# A two-helix minibinder against universal stress protein E

The starting design is a 65-residue minibinder that lays two helices against universal stress protein E from Gammaproteobacteria.

Starting design: MSEEVRKIAEGYKALLKILYRAQKDDEEDRRFFREAAREILSQLKTVYGFTDEELKKFMDEVLSQ

Target: MAMYQNMLVVIDPNQDDQPALRRAVYLHQRIGGKIKAFLPIYDFSYEMTTLLSPDERTAMRQGVISQRTAWIREQAKYYLEAGVPIEIKVVWHNRPFEAIIQEVIAGSHDLVLKMAHQHDRLEAVIFTPTDWHLLRKCPSPVWMVKDQPWPEAAKPWSP

Co-folded model of the target and the binder:
């Protein structure tokens, strides 16, 4: 019976390096399975502007989704070229933890990987409100991955 | 410990068992397991309030056959 065959990786929108994706690929190399690279995005100012018609607003959301999807594909390009089964999904959603949990349920994801930040001075992981909601409410295990780089030899994939 | 927390903790345990058994015979695989275990134990303690005794029992089960 295979476990952890359907991983959800929450992409960090604020940096190109994706430690959570790297760890999911490492796990895939050991036990197989597929990966969904998932990013919920939202811009409140964008949704509240009166300068755009509803159709223009919809088109602009789709444009931002497409742009972020291409950006994630660039971060994953060497994994994809190597045949790692990564699906990329960007959704427009105003509550990230809800979007993640909804995706876990809808996609039957049995493991979530998400980056957590470490406070250098305290050497402690800092959980955001989204992280806390996710850890408390997600029906599948959530592995909060440190943002520290792995040793060079430990990287699961490097060109 | 609530039933929801216990069920999620079983999931973390299963993950670490898989990683423990999937190690290749080299130092980087052993380091990967140790760091994964450290991260997950930290989550159990910080988020779910596991005591040191509960963490030890958790890891004893991970390392058992």
């Amino acid at each position: 019976m295979a476990m952890y065959q359907n991983m959800l990786v929450v992409i960090d929108p604020n940096q190109d390096d994706q430690p959570a994706l790297r760890r999911a690929v490492y796990l895939h190399q050991r036990i197989g399975g597929k990966i969904k690279a998932f990013l919920p995005i939202y811009d409140f100012s964008y949704e509240m502007t009166t300068l755009l018609s509803p159709d223009e607003r919809t088109a602009m959301r789709q444009g931002v989704i497409s742009q972020r999807t291409a950006w994630i594909r660039e971060q994953a390009k060497y994994y994809l070229e190597a045949g790692v089964p990564i699906e990329i999904k960007v959704v427009w959603h105003n509550r990230p933890f809800e979007a993640i949990i909804q995706e876990v349920i809808a996609g039957s994801h049995d493991l979530v990987l998400k980056m957590a930040h470490q406070h250098d001075r305290l050497e402690a992981v800092i959980f955001t409100p989204t992280d806390w909601h996710l850890l408390r409410k997600c029906p599948s295990p959530v592995w909060m991955v440190k943002d520290q780089p792995w040793p060079e030899a430990a990287k699961p994939w490097s060109p | 410990m609530s039933e929801e927390v216990r069920k999620i903790a079983e999931g973390y345990k299963a993950l670490l068992k898989i990683l423990y058994r999937a190690q290749k015979d080299d130092e980087e695989d052993r380091r990967f397991f140790r760091e994964a275990a450290r991260e997950i134990l930290s989550q159990l303690k910080t988020v779910y309030g596991f005591t040191d005794e509960e963490l030890k029992k958790f890891m004893d089960e991970v390392l058992s056959q």

From binder helix 1, Y12, L15, I18 and L19 cover a largely hydrophobic surface that includes target Y4, L27, L111 and P141. Helix 2 surrounds target W143 with F32, A36 and E39, and forms salt bridges to target R23 and R30.

All structures and binding outcomes here come from computation, not measurement. Each variant is compared with the parent sequence, the best design so far. Residues belong to the binder unless marked as the target's.

## G11K

What happens when a glycine in helix 1 becomes lysine?

Result: Predicted binding is improved, and G11K joins the parent sequence. The backbone keeps its hydrogen bond to target Y4, while the new side chain rests against target P141. Lysine's long hydrocarbon stem probably adds useful packing, and it also favors a helix more than glycine does.

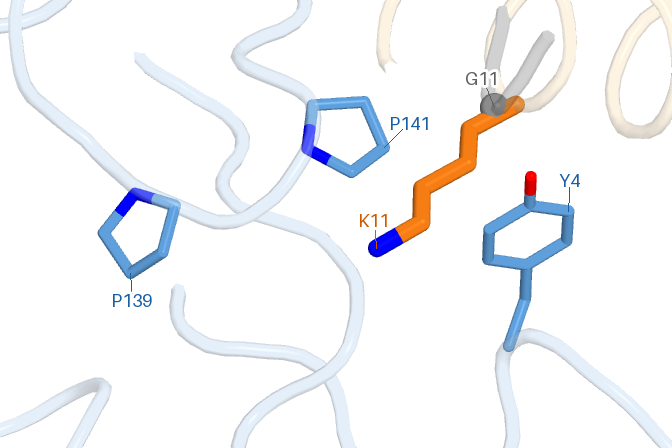
G11K beside target Y4, P139 and P141, with the old side chain gray, the new one orange and target residues blue. Throughout, dashed lines are the polar contacts of just the one model drawn; the text counts only contacts that most of the models share.

## A14P + Y48F

How does a proline in helix 1 fare alongside the removal of a hydroxyl in helix 2?

Result: The pair scores below the parent sequence. Position 14 still meets target M3, but F48 loses tyrosine's hydrogen bond to the backbone of target L135 and only grazes that residue. Proline may strain the helix, although this variant cannot separate the two mutations.

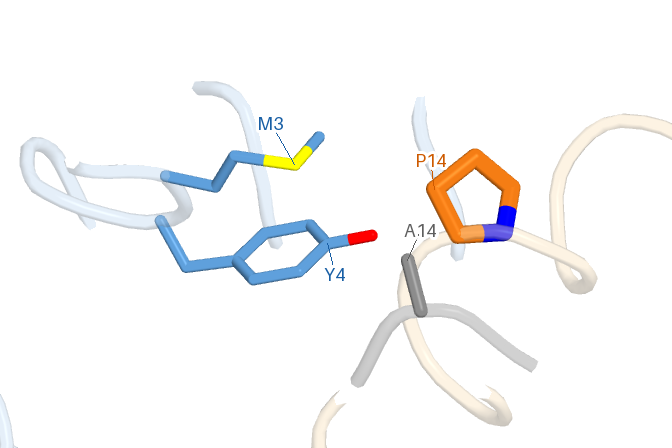
A14P near target M3 and Y4.

## L15M

What does methionine do in the middle of helix 1's binding face?

Result: Predicted binding is sharply reduced. Methionine touches target Y4, L111 and W143 just as leucine does, so the contacts do not explain the loss. Its flexible, unbranched chain may fit this hollow less snugly.

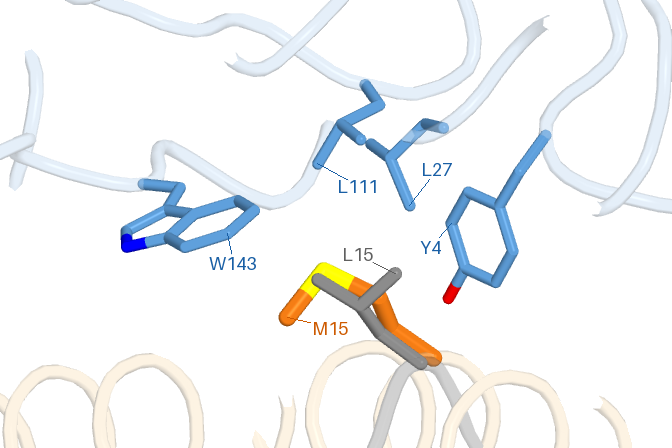
L15M among target Y4, L27, L111 and W143.

## K11N

How does the shorter, neutral asparagine compare at position 11?

Result: K11N is inferior by the score, so lysine stays. Contacts with target Y4 and P141 persist, though A14 loses touch with target M3. Asparagine's weaker helix preference and smaller nonpolar surface are plausible causes.

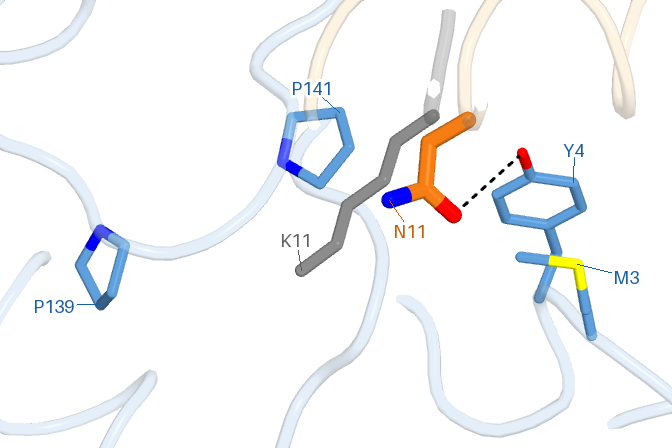
K11N with target M3, Y4, P139 and P141.

## Y12A

What follows from trimming this helix 1 tyrosine to alanine?

Result: The modelled interface deteriorates greatly. Tyrosine lies against target P141 and V142 and hydrogen-bonds to the latter's backbone. Alanine makes no lasting contact, apparently being too short to reach.

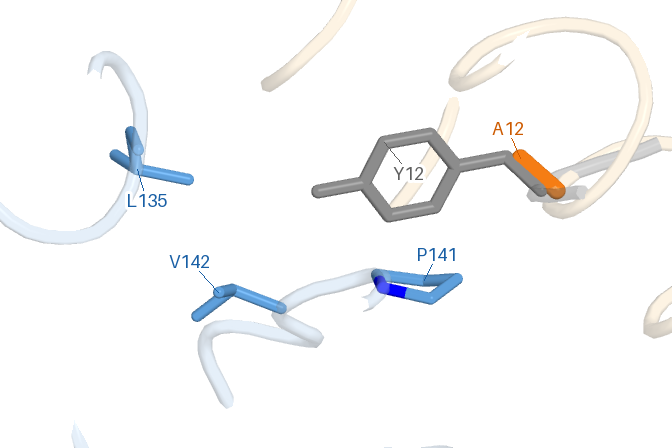
Y12A opposite target L135, P141 and V142.

## I18F

How does an aromatic ring suit position 18 in helix 1?

Result: I18F is predicted to improve binding and is carried forward. Phenylalanine retains isoleucine's contacts with target M3, Y4 and I31 and also reaches target M1. Broader coverage of this nonpolar patch may outweigh the contacts lost at K11 and A14.

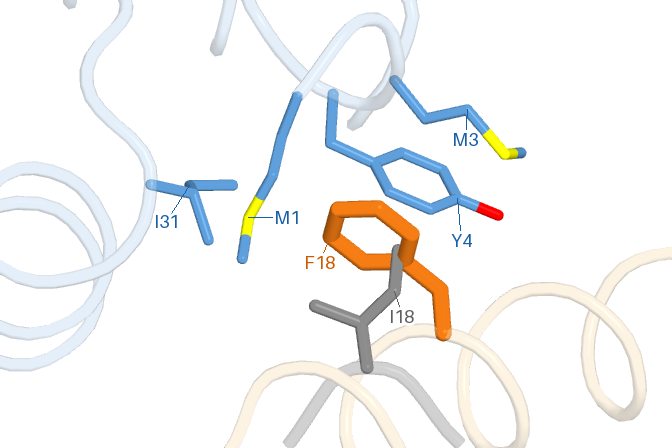
I18F among target M1, M3, Y4 and I31.

## F33Y

What does an added hydroxyl do at position 33 in helix 2?

Result: F33Y scores far below the parent sequence. Phenylalanine has no stable target contact, and tyrosine merely brushes target R30. The binder shifts, separating F18 from target M3 and L19 from target L27, which suggests that accommodating the hydroxyl disturbs packing elsewhere.

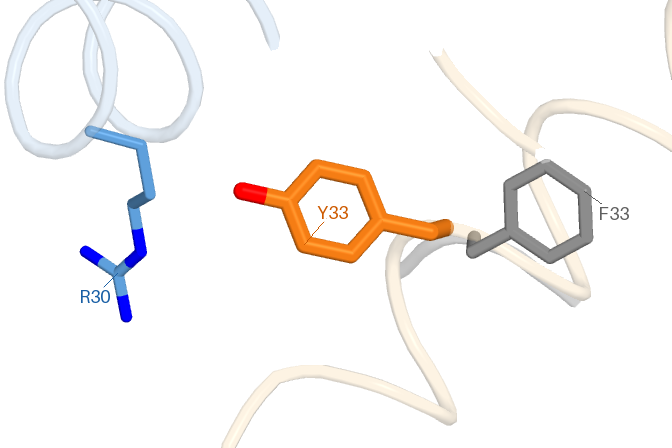
F33Y near target R30.

## A22W + A36F

What if an alanine in each helix becomes aromatic?

Result: Together they are predicted to impair binding severely. W22 presses against target I31, which alanine only skims, and hydrogen-bonds to the backbone of target R30. F36 keeps the contact with target W143. However, L15 leaves target L111 and L19 leaves target L27, so the added bulk may prop the surfaces apart.

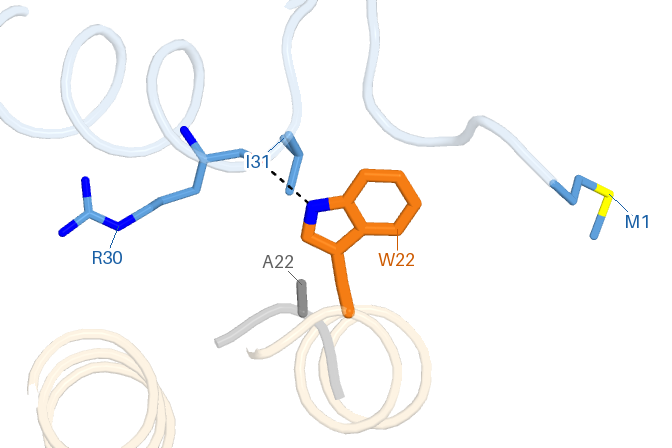
A22W with target M1, R30 and I31.

## A36W

How does tryptophan fare at position 36, with no other mutation?

Result: Predicted binding is greatly reduced. Alanine touches only target W143, whereas tryptophan also reaches target L27 and L111. Those are the very partners that L19 and L15 lose, so the ring seems to displace existing packing.

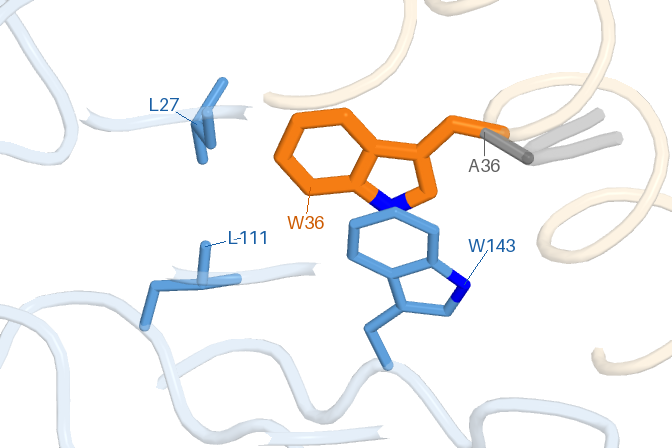
A36W against target L27, L111 and W143.

## V5D + Y48F

What comes of pairing an aspartate early in helix 1 with phenylalanine at position 48?

Result: The modelled interface improves, and both mutations enter the parent sequence. F48 gives up the hydrogen bond to the backbone of target L135 but lies against both target L135 and R136. Position 5 has no persistent contact before or after, while K11 gains packing with target S140 and P141. Neither mutation is tested alone, so neither can take the credit.

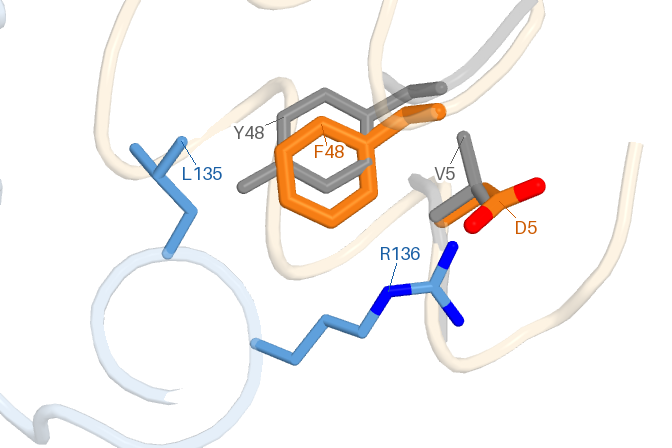
Y48F and V5D, shown with target L135 and R136.

## E27P + F33Y

How do a proline and a tyrosine work together in helix 2?

Result: This variant scores below the parent sequence. Position 27 remains without a stable contact, and Y33 gains only glancing ones with target L27, R30 and I31. L19 loses target L27 and W143, partly echoing F33Y alone. The proline's share is unclear.

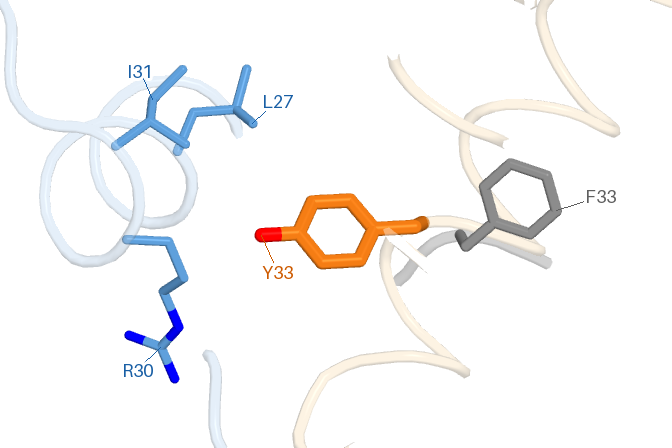
F33Y beside target L27, R30 and I31.

## Y12Q

What happens when glutamine takes the place of the ring at position 12?

Result: Predicted binding is essentially unchanged, and the parent sequence keeps tyrosine. Glutamine loses the hydrogen bond to target V142 and only lightly meets target L135, P141 and V142. New contacts from D5 and I8 to target R136 may compensate.

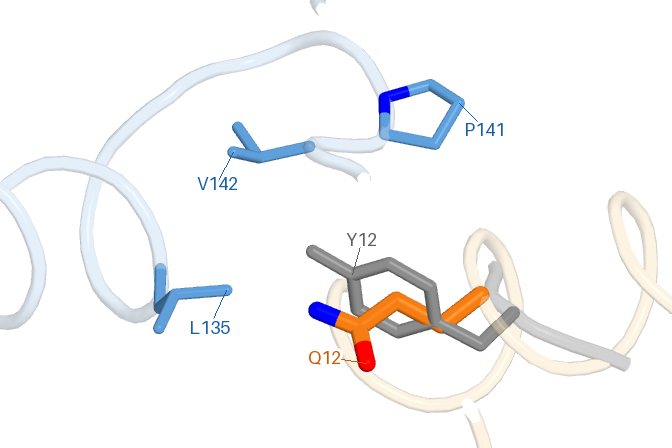
Y12Q facing target L135, P141 and V142.

## I40F

How does a larger hydrophobic residue fit at position 40 in helix 2?

Result: I40F is far inferior by the score. Either side chain touches target W143, but with phenylalanine, L15 loses target L111 and L19 loses target L27. As at position 36, bulk here appears to unseat helix 1.

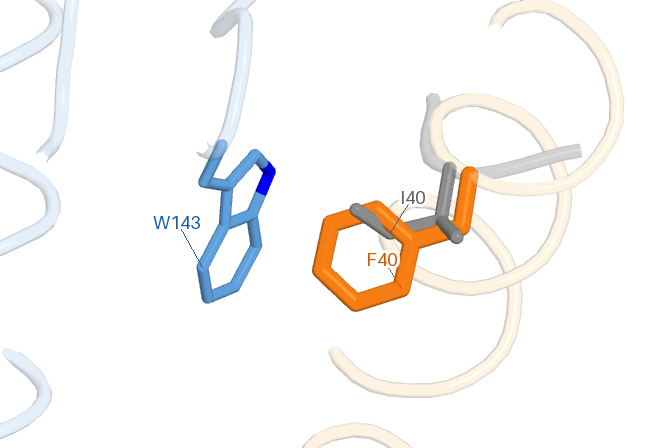
I40F next to target W143.

## L15A + E39L

What if position 15 shrinks while position 39 in helix 2 loses its charge?

Result: The modelled interface deteriorates markedly. A15 keeps target Y4 but no longer reaches target L111. L39 still lies along target V145 and K146, yet cannot make glutamate's salt bridge to target R23 or its hydrogen bonds to target W143 and the K146 backbone. Either mutation, or both, could be responsible.

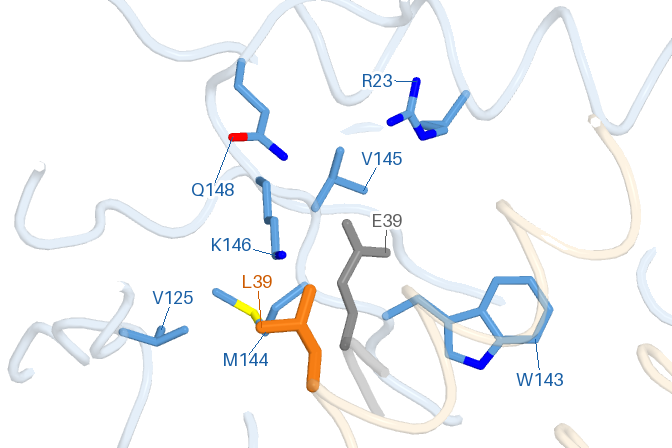
E39L with target residues including R23, W143, V145 and K146.

## Q43F

How does a ring compare with an amide at position 43 in helix 2?

Result: Q43F scores about level with the parent sequence and is not adopted. Glutamine's hydrogen bonds to the backbone of target V142 and M144 disappear. Phenylalanine stays against target L135 and M144 and adds target F127, perhaps an even exchange of polar bonds for packing.

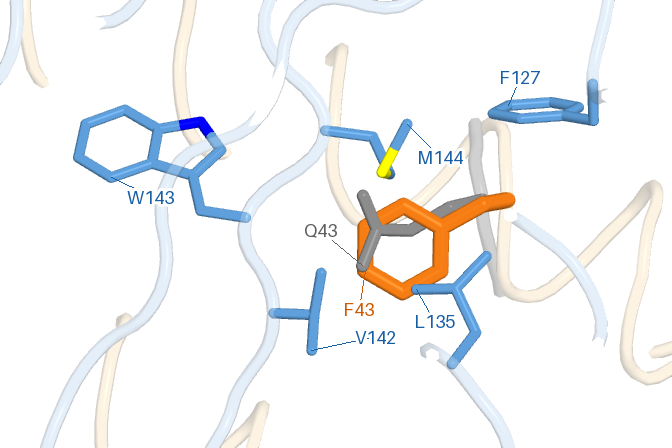
Q43F among target F127, L135, V142, W143 and M144.

## L15Q

What does a polar side chain do at position 15?

Result: L15Q is predicted to impair binding heavily. The binder cannot be placed reliably, so its new contacts are unknown. Leucine sits against target Y4 and L111, where burying an amide would probably be costly.

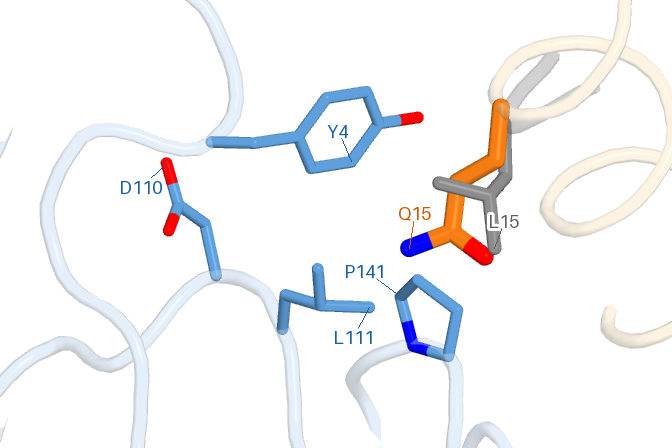
L15Q laid onto the earlier design's pose, with target Y4, D110, L111 and P141.

## A22P

How does proline behave late in helix 1?

Result: Predicted binding is strongly reduced. Alanine's faint contact with target I31 vanishes, F18 loses target M3, and L19 loses target L27 and W143. Proline cannot donate a helical hydrogen bond and may distort the turn that positions these residues.

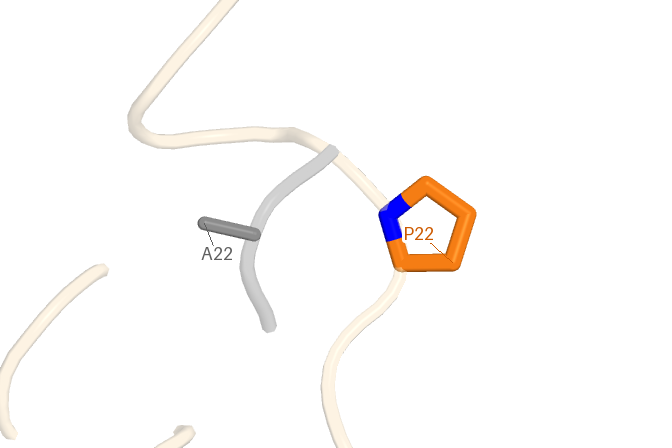
A22P with the old binder laid onto the new pose and no target residue close enough to draw.

## Y12I

What about a branched aliphatic residue at position 12?

Result: Predicted binding holds about steady, and tyrosine is retained. Isoleucine only skims target P141 and V142 and lacks tyrosine's hydrogen bond, while I8 gains target R136 and L15 gains target W143. Taken with Y12Q, this suggests that the ring and its hydrogen bond are dispensable.

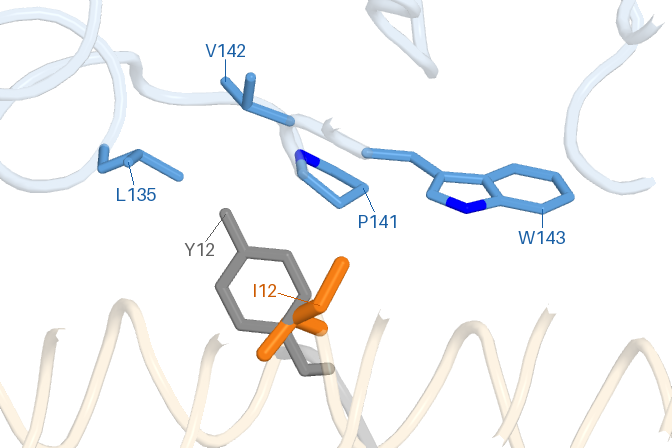
Y12I near target L135, P141, V142 and W143.

## L15V

How does the smaller, branched valine compare at position 15?

Result: L15V scores much like the parent sequence, which keeps leucine. Valine preserves the packing and backbone hydrogen bond with target Y4 and exchanges target L111 for P141. Given the methionine and glutamine outcomes, the site seems to prefer a branched hydrophobic side chain.

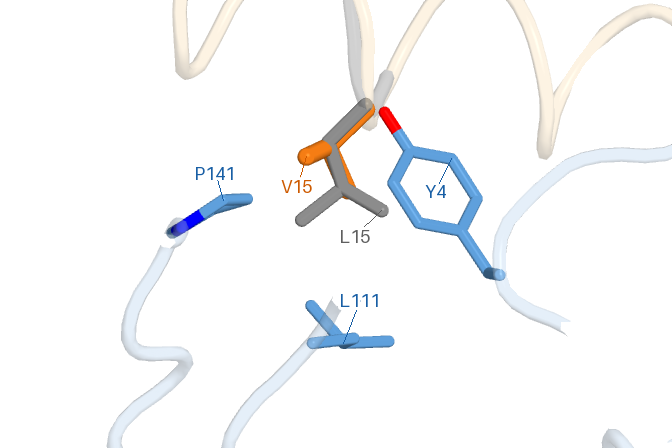
L15V with target Y4, L111 and P141.

## The final design

The best design carries V5D + G11K + I18F + Y48F. It scores far above the starting design, and its interface is predicted with confidence.

Final sequence: MSEEDRKIAEKYKALLKFLYRAQKDDEEDRRFFREAAREILSQLKTVFGFTDEELKKFMDEVLSQ

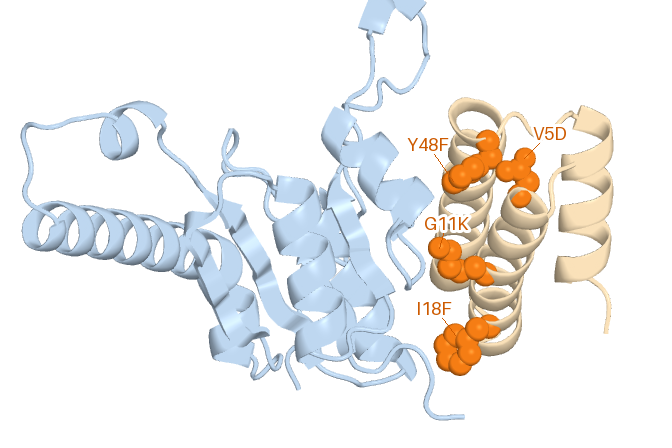
The final complex, with the target pale blue, the binder pale orange and side chains that differ from the start as orange spheres.

## What this target wants from a binder

On helix 1, the predictions favor lysine at 11 beside target P141, leucine or valine at 15 against target Y4, and phenylalanine at 18 over target M3, Y4 and I31. Position 12 accepts tyrosine, glutamine or isoleucine, whereas alanine, tested on an earlier parent sequence, appears too small. L19 against target L27 looks worth protecting, since many lower-scoring variants lose that contact.

On helix 2, the modelled interface rests on aromatic F32, small A36, acidic E39 and aliphatic I40 around target W143. D29 and E39 pair with target R30 and R23, and V47 meets target F127, W132 and L135, though none of these three binder residues is varied alone. Position 43 takes glutamine or phenylalanine, and F48 is favored in combination with D5.

The predictions disfavor methionine or glutamine at 15, asparagine at 11, tyrosine at 33, proline at 22, and large rings at 36 or 40. Extra bulk seems to pay at the edge near the target's N-terminus, but not where it displaces the packing of L15 and L19.